A tryptophan on a strand stood out among the helices and loops of the binding site on the target, a peptidoglycan binding-like domain-containing protein from Streptomycetaceae. A series of nanobody variants was ranked against this site. All structures and effects on binding were computed rather than measured.

Target sequence: MANKWARTRAFWAGVVVASTTALLGGLASSPAQAYWPQDLATCKQAYGSEVYLAWDIPTVVLAKGSSGVCVRGLQDALLEAGAVRAEDQPGFVDGSFGPKTYNAVVAFQRRAGVTGGADGVVGRYTWHHLIATVGFE

Starting nanobody, numbered sequentially along the chain: EVQLVESGGGLVQAGGSLRLSCAASGFTFSVIYSGWYRQAPGKQRVVVASIFASGRTRYPDSVKGRFTISRDNAKNTVYLQMNSLKPEDTAVYYCAKVSFDPEKKYHWGQGTQVTVSS

Computed backbone of the complex, before any changes:
């Protein structure tokens, strides 16, 4: 009975399993780092990429109704670009290009002055501007 | 023309602190990715701190908890606070900001030397 407080503190301080998992996670990365840019890399590998204006960007075109790993990669980049309204951020990265993702794409396109305007379609110019803005290799 | 100028480097004893500054000019820009990189003699240039457009920051484990990147958008300046410096932190430190120019990903400064003596 003498160390119930020590067990609890040891679990939180000494078992930041995230840091033990970061050691094992040198083998199994933290969820946030493993997710980003892993989904974007998976998207590029599965659906193709091109070097456009020095940046390696997906060639897939995404729009409302799109789903899958490329949408997850887009959604994470939109978060890092600061394009997602605070109320939309919980659960935003869901792999489904719905109204919240559409609004974030349009907000980013307007802010960045993307060629072709703010049409909510993620093609070459939007991909380039977004990936360059967030600095994702 | 875009220019980045680093300052604040110098000689410091192990355990000491330095604050680096990166003043940017020639940008017509919004808030964009910026980073601090370092290059030790004979080694590749590596990232030591990143600040994203969102304001989120990332650090490699080798400097996490010791280095802090921040920015002042009104002054168009990015900072690197370096604490608990070790001899292995000795390098030329460069700031970078993303580039929209063809043929390059980043604009780079000329660098500032940091030397940590034991």
């Amino acid at each position: 009975m003498a160390n119930k407080w020590a067990r609890t503190r040891a679990f939180w301080a000494g078992v930041v399993v995230a840091s033990t998992t970061a050691l094992l996670g040198g083998l199994a990365s933290s969820p946030a780092q493993a997710y980003w840019p892993q989904d974007l890399a998976t998207c590029k590998q599965a659906y193709g990429s091109e070097v456009y204006l020095a940046w390696d960007i997906p060639t897939v075109v995404l729009a409302k109704g799109s789903s899958g790993v490329c949408v997850r990669g887009l959604q994470d980049a939109l978060l890092e670009a600061g394009a997602v309204r605070a109320e939309d951020q919980p659960g935003f990265v869901d792999g489904s290009f719905g109204p919240k993702t559409y609004n974030a794409v349009v907000a980013f396109q307007r802010r960045a002055g993307v060629t072709g305007g703010a049409d909510g379609v993620v093609g070459r110019y939007t991909w380039h501007h977004l990936i360059a803005t967030v600095g994702f290799e | 023309e875009v220019q980045l100028v680093e300052s604040g480097g110098g000689l410091v004893q192990a355990g000491g602190s330095l604050r680096l500054s990166c003043a940017a000019s020639g940008f017509t820009f919004s808030v964009i990715y910026s980073g601090w990189y370092r290059q030790a003699p004979g080694k590749q240039r590596v990232v030591v701190a990143s600040i994203f457009a969102s304001g989120r920051t990332r650090y490699p484990d080798s400097v996490k908890g010791r280095f802090t990147i921040s920015r002042d958008n009104a002054k168009n300046t990015v900072y690197l606070q370096m604490n608990s410096l070790k001899p292995e932190d000795t390098a030329v430190y460069y700031c970078a900001k993303v580039s929209f120019d063809p043929e390059k990903k980043y604009h780079w400064g000329q660098g500032t030397q940091v030397t940590v003596s034991s």

Initially, the nanobody's CDR3 gathered around target W55 and reached L53, H129, A132 and E137. CDR2 met target E80, A81 and F136, while CDR1 lay along T133 to G135. Each variant was made from, and compared with, the best design so far, called the template.

## R56H + Y106I

R56H + Y106I was flagged for a large predicted loss of affinity. In the template, CDR2's R56 formed a salt bridge with target E80, while CDR3's Y106 rested on target W55 and hydrogen-bonded to E137. The variant could not be placed reliably, but a mostly neutral histidine and an isoleucine lacking both ring and hydroxyl seemed ill suited to those roles.

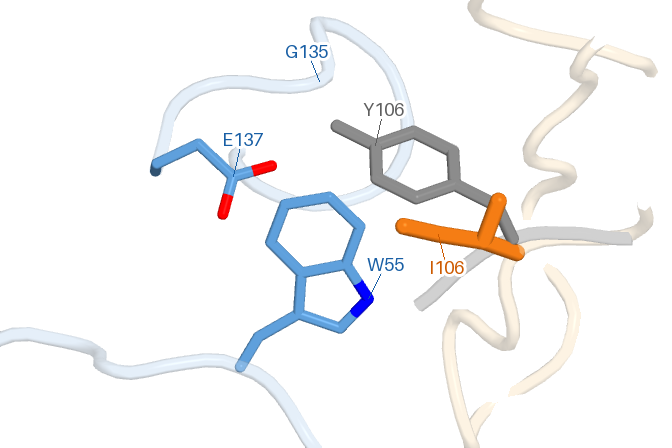
Y106I overlaid on the template's pose, with the old side chain gray, the new one orange, and target W55, G135 and E137 blue. Here and below, any dashes link polar atoms that lie close in one sampled model; only those that persist from model to model count as bonds in the text.

## F52E + S99R

With F52E + S99R, affinity was expected to fall steeply. F52 in CDR2 had packed against target F136, whereas S99 in CDR3 only grazed target W55. No dependable pose emerged, although either replacement may have brought an unwelcome charge to an aromatic surface.

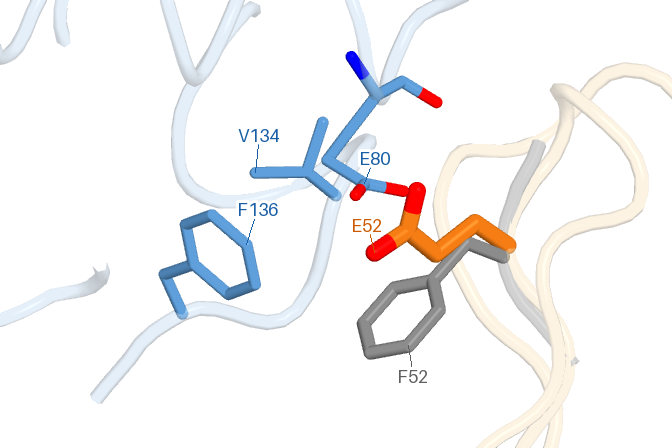
F52E overlaid on the template's pose, with target E80, V134 and F136.

## S99A + F100Y

The S99A + F100Y variant was predicted to bind far more weakly than the template. CDR3's F100 had lain against the helical target residues H129 and A132. Burying a new hydroxyl there, or removing the one on neighbouring S99, may have been costly, but the variant's geometry remained uncertain.

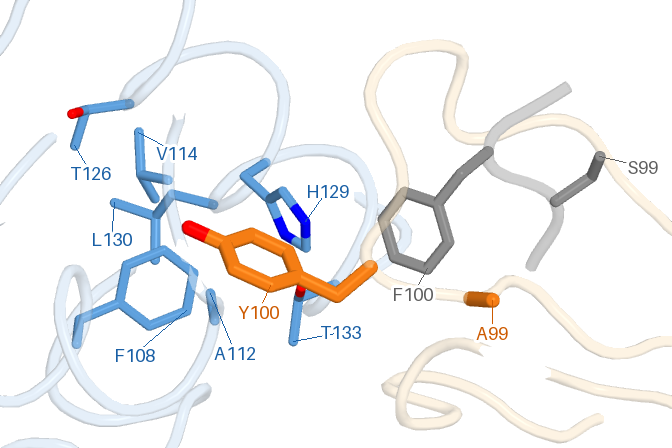
S99A + F100Y overlaid on the template's pose, with target residues including H129, L130 and T133.

## Y33L + F52H

Grafting Y33L + F52H onto the template loosened its modelled grip. Y33 in CDR1 had shared a backbone hydrogen bond with target T133 and covered V134 and G135, next to the F136 contact of binder F52. Leucine could in principle keep that bond, so poorer packing at either position was a plausible cause, though no reliable pose confirmed it.

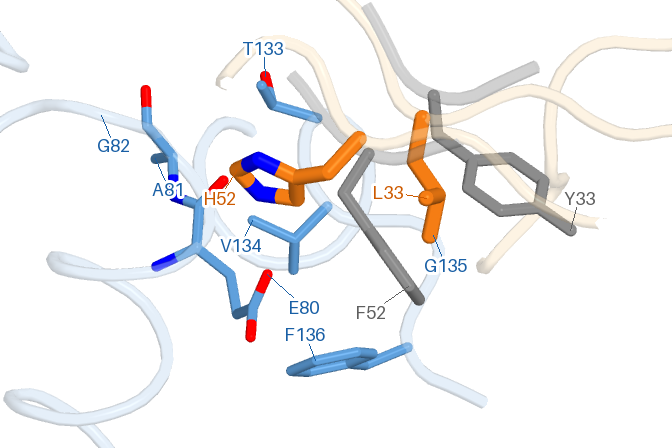
Y33L + F52H overlaid on the template's pose, with target E80 to G82 and T133 to F136.

## Y33T + S99K

When Y33T + S99K was applied, computed binding dropped sharply. Threonine offered much less surface than tyrosine for covering target V134 and G135, and lysine added length and charge near target W55. Either could have contributed, and the new contacts were unresolved.

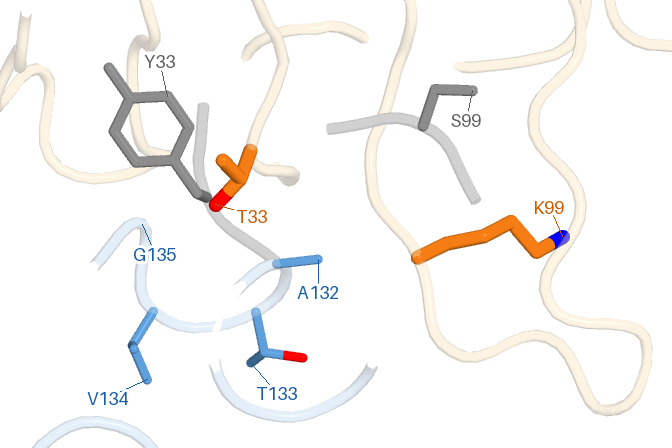
Y33T + S99K with target A132 to G135.

## Y106V

What Y106V did was greatly reduce predicted binding. No convincing complex was obtained, but this lone replacement isolated the tyrosine's importance. Valine was presumably too short to cover target W55, and its side chain could not hydrogen-bond to target E137.

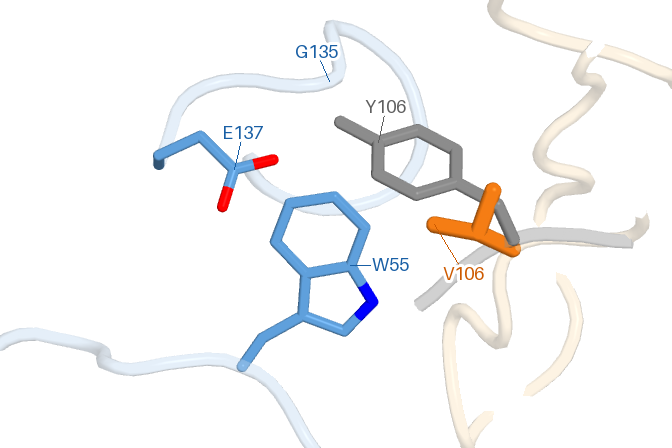
Y106V overlaid on the template's pose, with target W55, G135 and E137.

## V98P

V98P was flagged for a large predicted gain in affinity and entered the template. Proline touched target W55 and A132 just as valine had, while new contacts joined binder I32 to target T133 and binder F52 to target Y35. Because proline restricts the backbone, it may have held CDR3 in a shape that seated the other loops better.

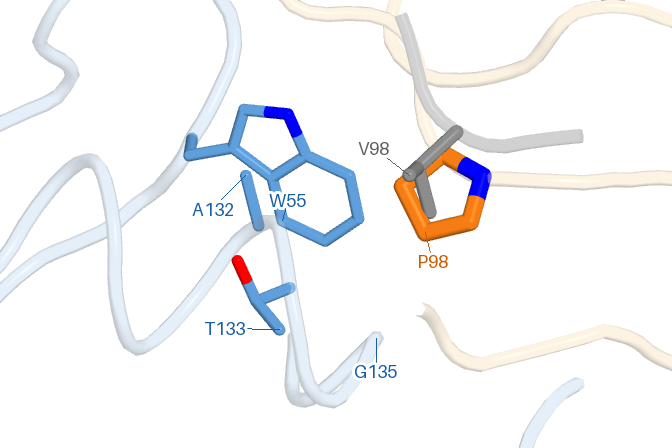
V98P with target W55, A132, T133 and G135.

## R56E + Y106W

With R56E + Y106W, affinity was expected to decrease greatly. Glutamate reversed the charge of a position that had originally paired with target E80, inviting repulsion. Tryptophan may also have been too bulky for the place Y106 occupied against target W55. The two effects were not separated, and the binding mode was unclear.

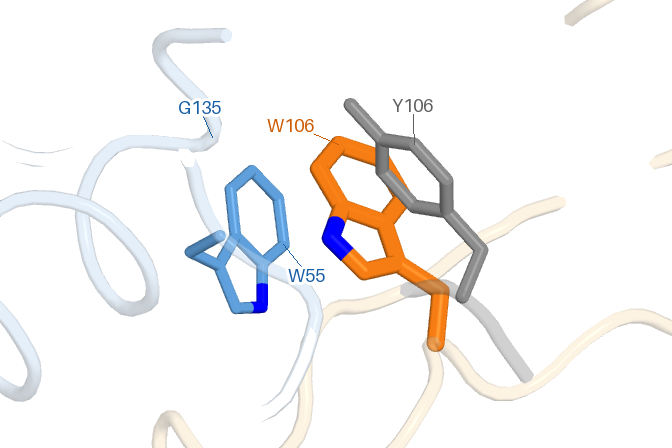
Y106W overlaid on the template's pose, with target W55 and G135.

## A53R + K105Y

The A53R + K105Y variant showed far weaker modelled binding than the template. CDR2's A53 had fitted against target A81 and shared a backbone hydrogen bond with E80, while CDR3's K105 lay against target W55 and E137. Without a trustworthy pose, crowding by arginine and the loss of a positive charge near E137 both remained possible explanations.

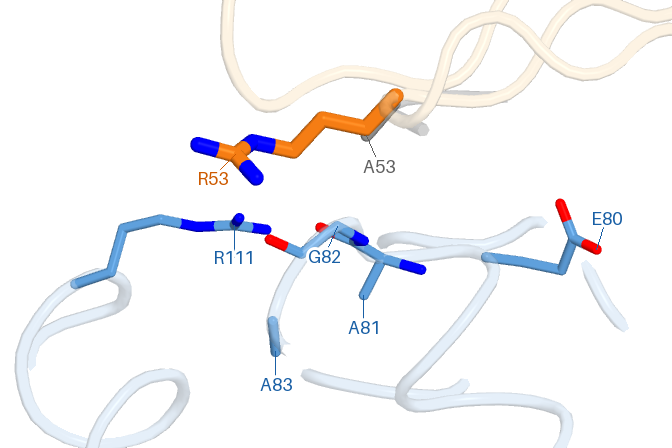
A53R overlaid on the template's pose, with target E80 to A83 and R111.

## I32W

Grafting I32W onto the template left its predicted grip about the same, and the replacement was not retained. The nanobody shifted, yet tryptophan met target T133 as isoleucine had. This CDR1 position apparently accommodated extra bulk without profiting from it.

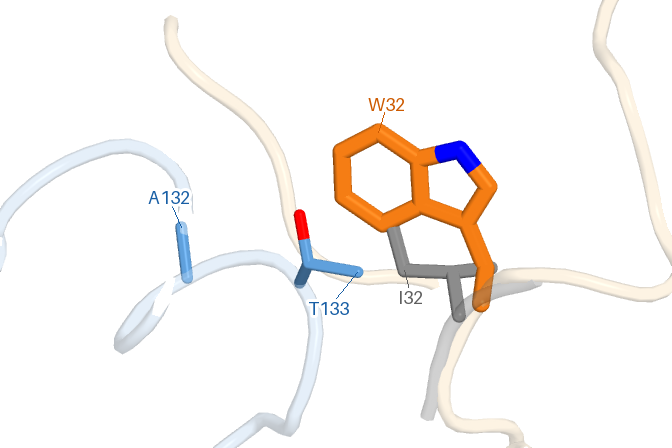
I32W with target A132 and T133, the template overlaid on the variant's pose.

## I32S + R58W

When I32S + R58W was applied, computed binding went down. Serine kept the contact with target T133, but CDR2 position 58 moved from target Y35 to A34. In the shifted pose, binder R56 reached Y35 and binder F52 lost target V134, suggesting an unfavourable exchange of packing.

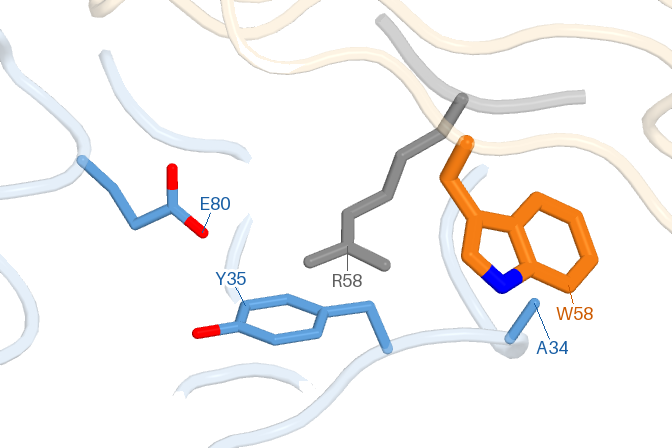
R58W with target A34, Y35 and E80.

## I32N + P98L

The effect of I32N + P98L was a large reduction in predicted binding. Binder I32 had contacted target T133, and P98 had sat against target W55 and A132. The variant found no well-defined placement. Losing proline's constraint was a likely cause given V98P, although asparagine may have contributed.

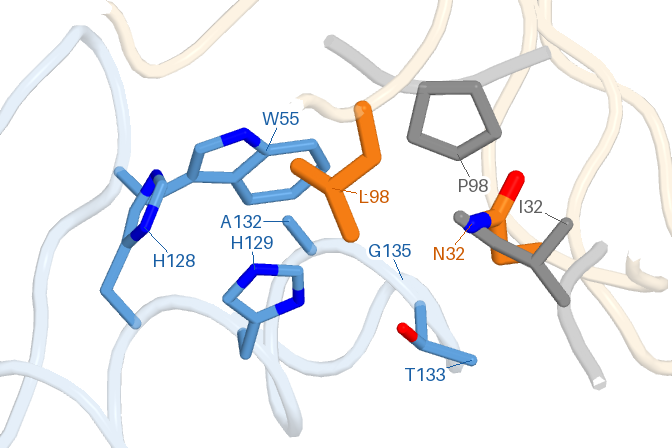
I32N + P98L with target residues including W55, A132 and T133.

## S50P + P102N

S50P + P102N was flagged for a predicted loss of affinity. CDR2 position 50 made no persistent target contact before or after, whereas CDR3's P102 had packed against target L53, which asparagine merely brushed. The cost may have come from that weakened nonpolar contact or from backbone strain at position 50.

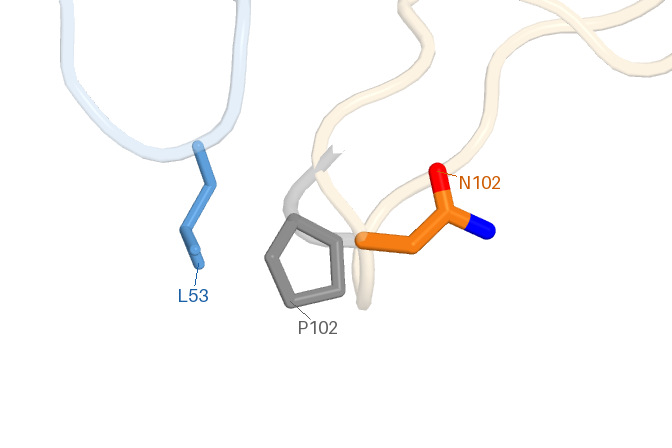
P102N with target L53.

## V31L + A53P

With V31L + A53P, affinity was expected to increase, and both replacements were carried forward. In CDR1, leucine only skimmed target R111 and T133, as valine had. P53 gave up alanine's backbone hydrogen bond to target E80 but packed against E80 and A81, and binder R58 gained a salt bridge to E80. Proline may have settled CDR2 favourably, though neither replacement was tested alone.

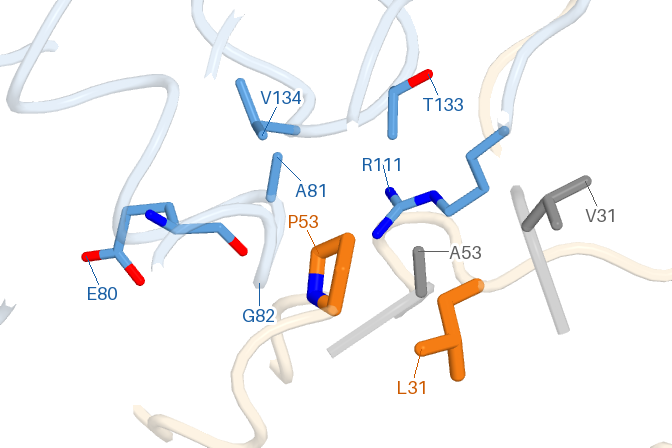
V31L + A53P with target residues including E80, A81, R111 and T133.

## S54I + R58K

The S54I + R58K variant was predicted to bind more weakly than the template. In CDR2, isoleucine preserved the backbone hydrogen bond to target E80 but lost serine's additional one. Lysine gave up arginine's salt bridge to E80 and packing on target Y35, only grazing W12 and Q33. The pose shifted and binder P53 reached target T133, apparently without compensating.

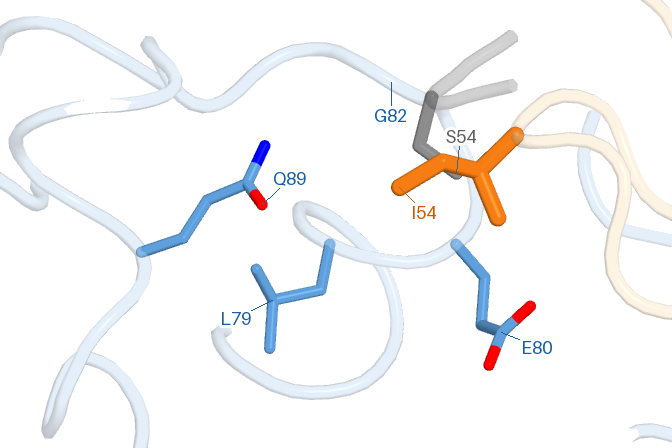
S54I with target L79, E80, G82 and Q89.

## F29V + D101E

Grafting F29V + D101E onto the template improved its modelled grip, and both replacements were kept. CDR1 position 29 had no lasting target contact in either form, and CDR3 position 101 still scarcely reached target L53. Binder F100 gained packing against target H128, but the replaced residues' own contacts did not explain the result.

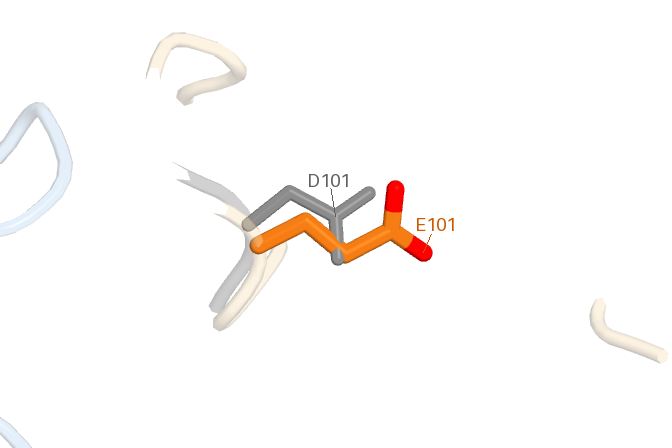
D101E, with no target residue close enough to be drawn.

## Requirements of the site

The best design carried F29V + V31L + A53P + V98P + D101E. It ranked far above the starting nanobody, and its interface was predicted with confidence.

Final sequence: EVQLVESGGGLVQAGGSLRLSCAASGFTVSLIYSGWYRQAPGKQRVVVASIFPSGRTRYPDSVKGRFTISRDNAKNTVYLQMNSLKPEDTAVYYCAKPSFEPEKKYHWGQGTQVTVSS

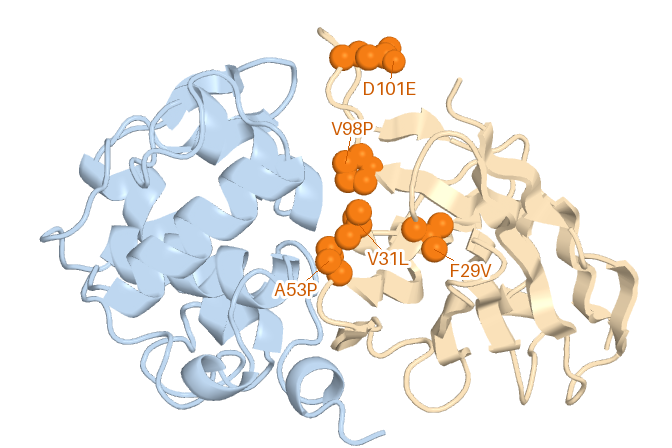
The final complex, with the target pale blue, the nanobody pale orange and the side chains that differ from the start as orange spheres.

Around target W55 and E137, the predictions favoured a CDR3 with proline at 98 and tyrosine at 106, the preferences best supported by single replacements. Evidence elsewhere came mainly from paired replacements and was less decisive. It pointed to a positive K105 beside target E137, a nonpolar F100 against the target helix bearing H128, H129 and A132, and a compact P102 on target L53. Aromatic Y33 and F52 suited the target stretch from V134 to F136. Target E80 and A81 were best served by a compact P53, a hydrogen-bonding S54 and arginine at binder positions 56 and 58.

Binder position 32 tolerated a larger side chain without predicted benefit. The predictions otherwise favoured leaving the contacting aromatics intact, and avoiding acidic residues at binder positions 52 and 56, long basic ones at 53 and 99, and replacements that deprived target E80 or E137 of polar partners.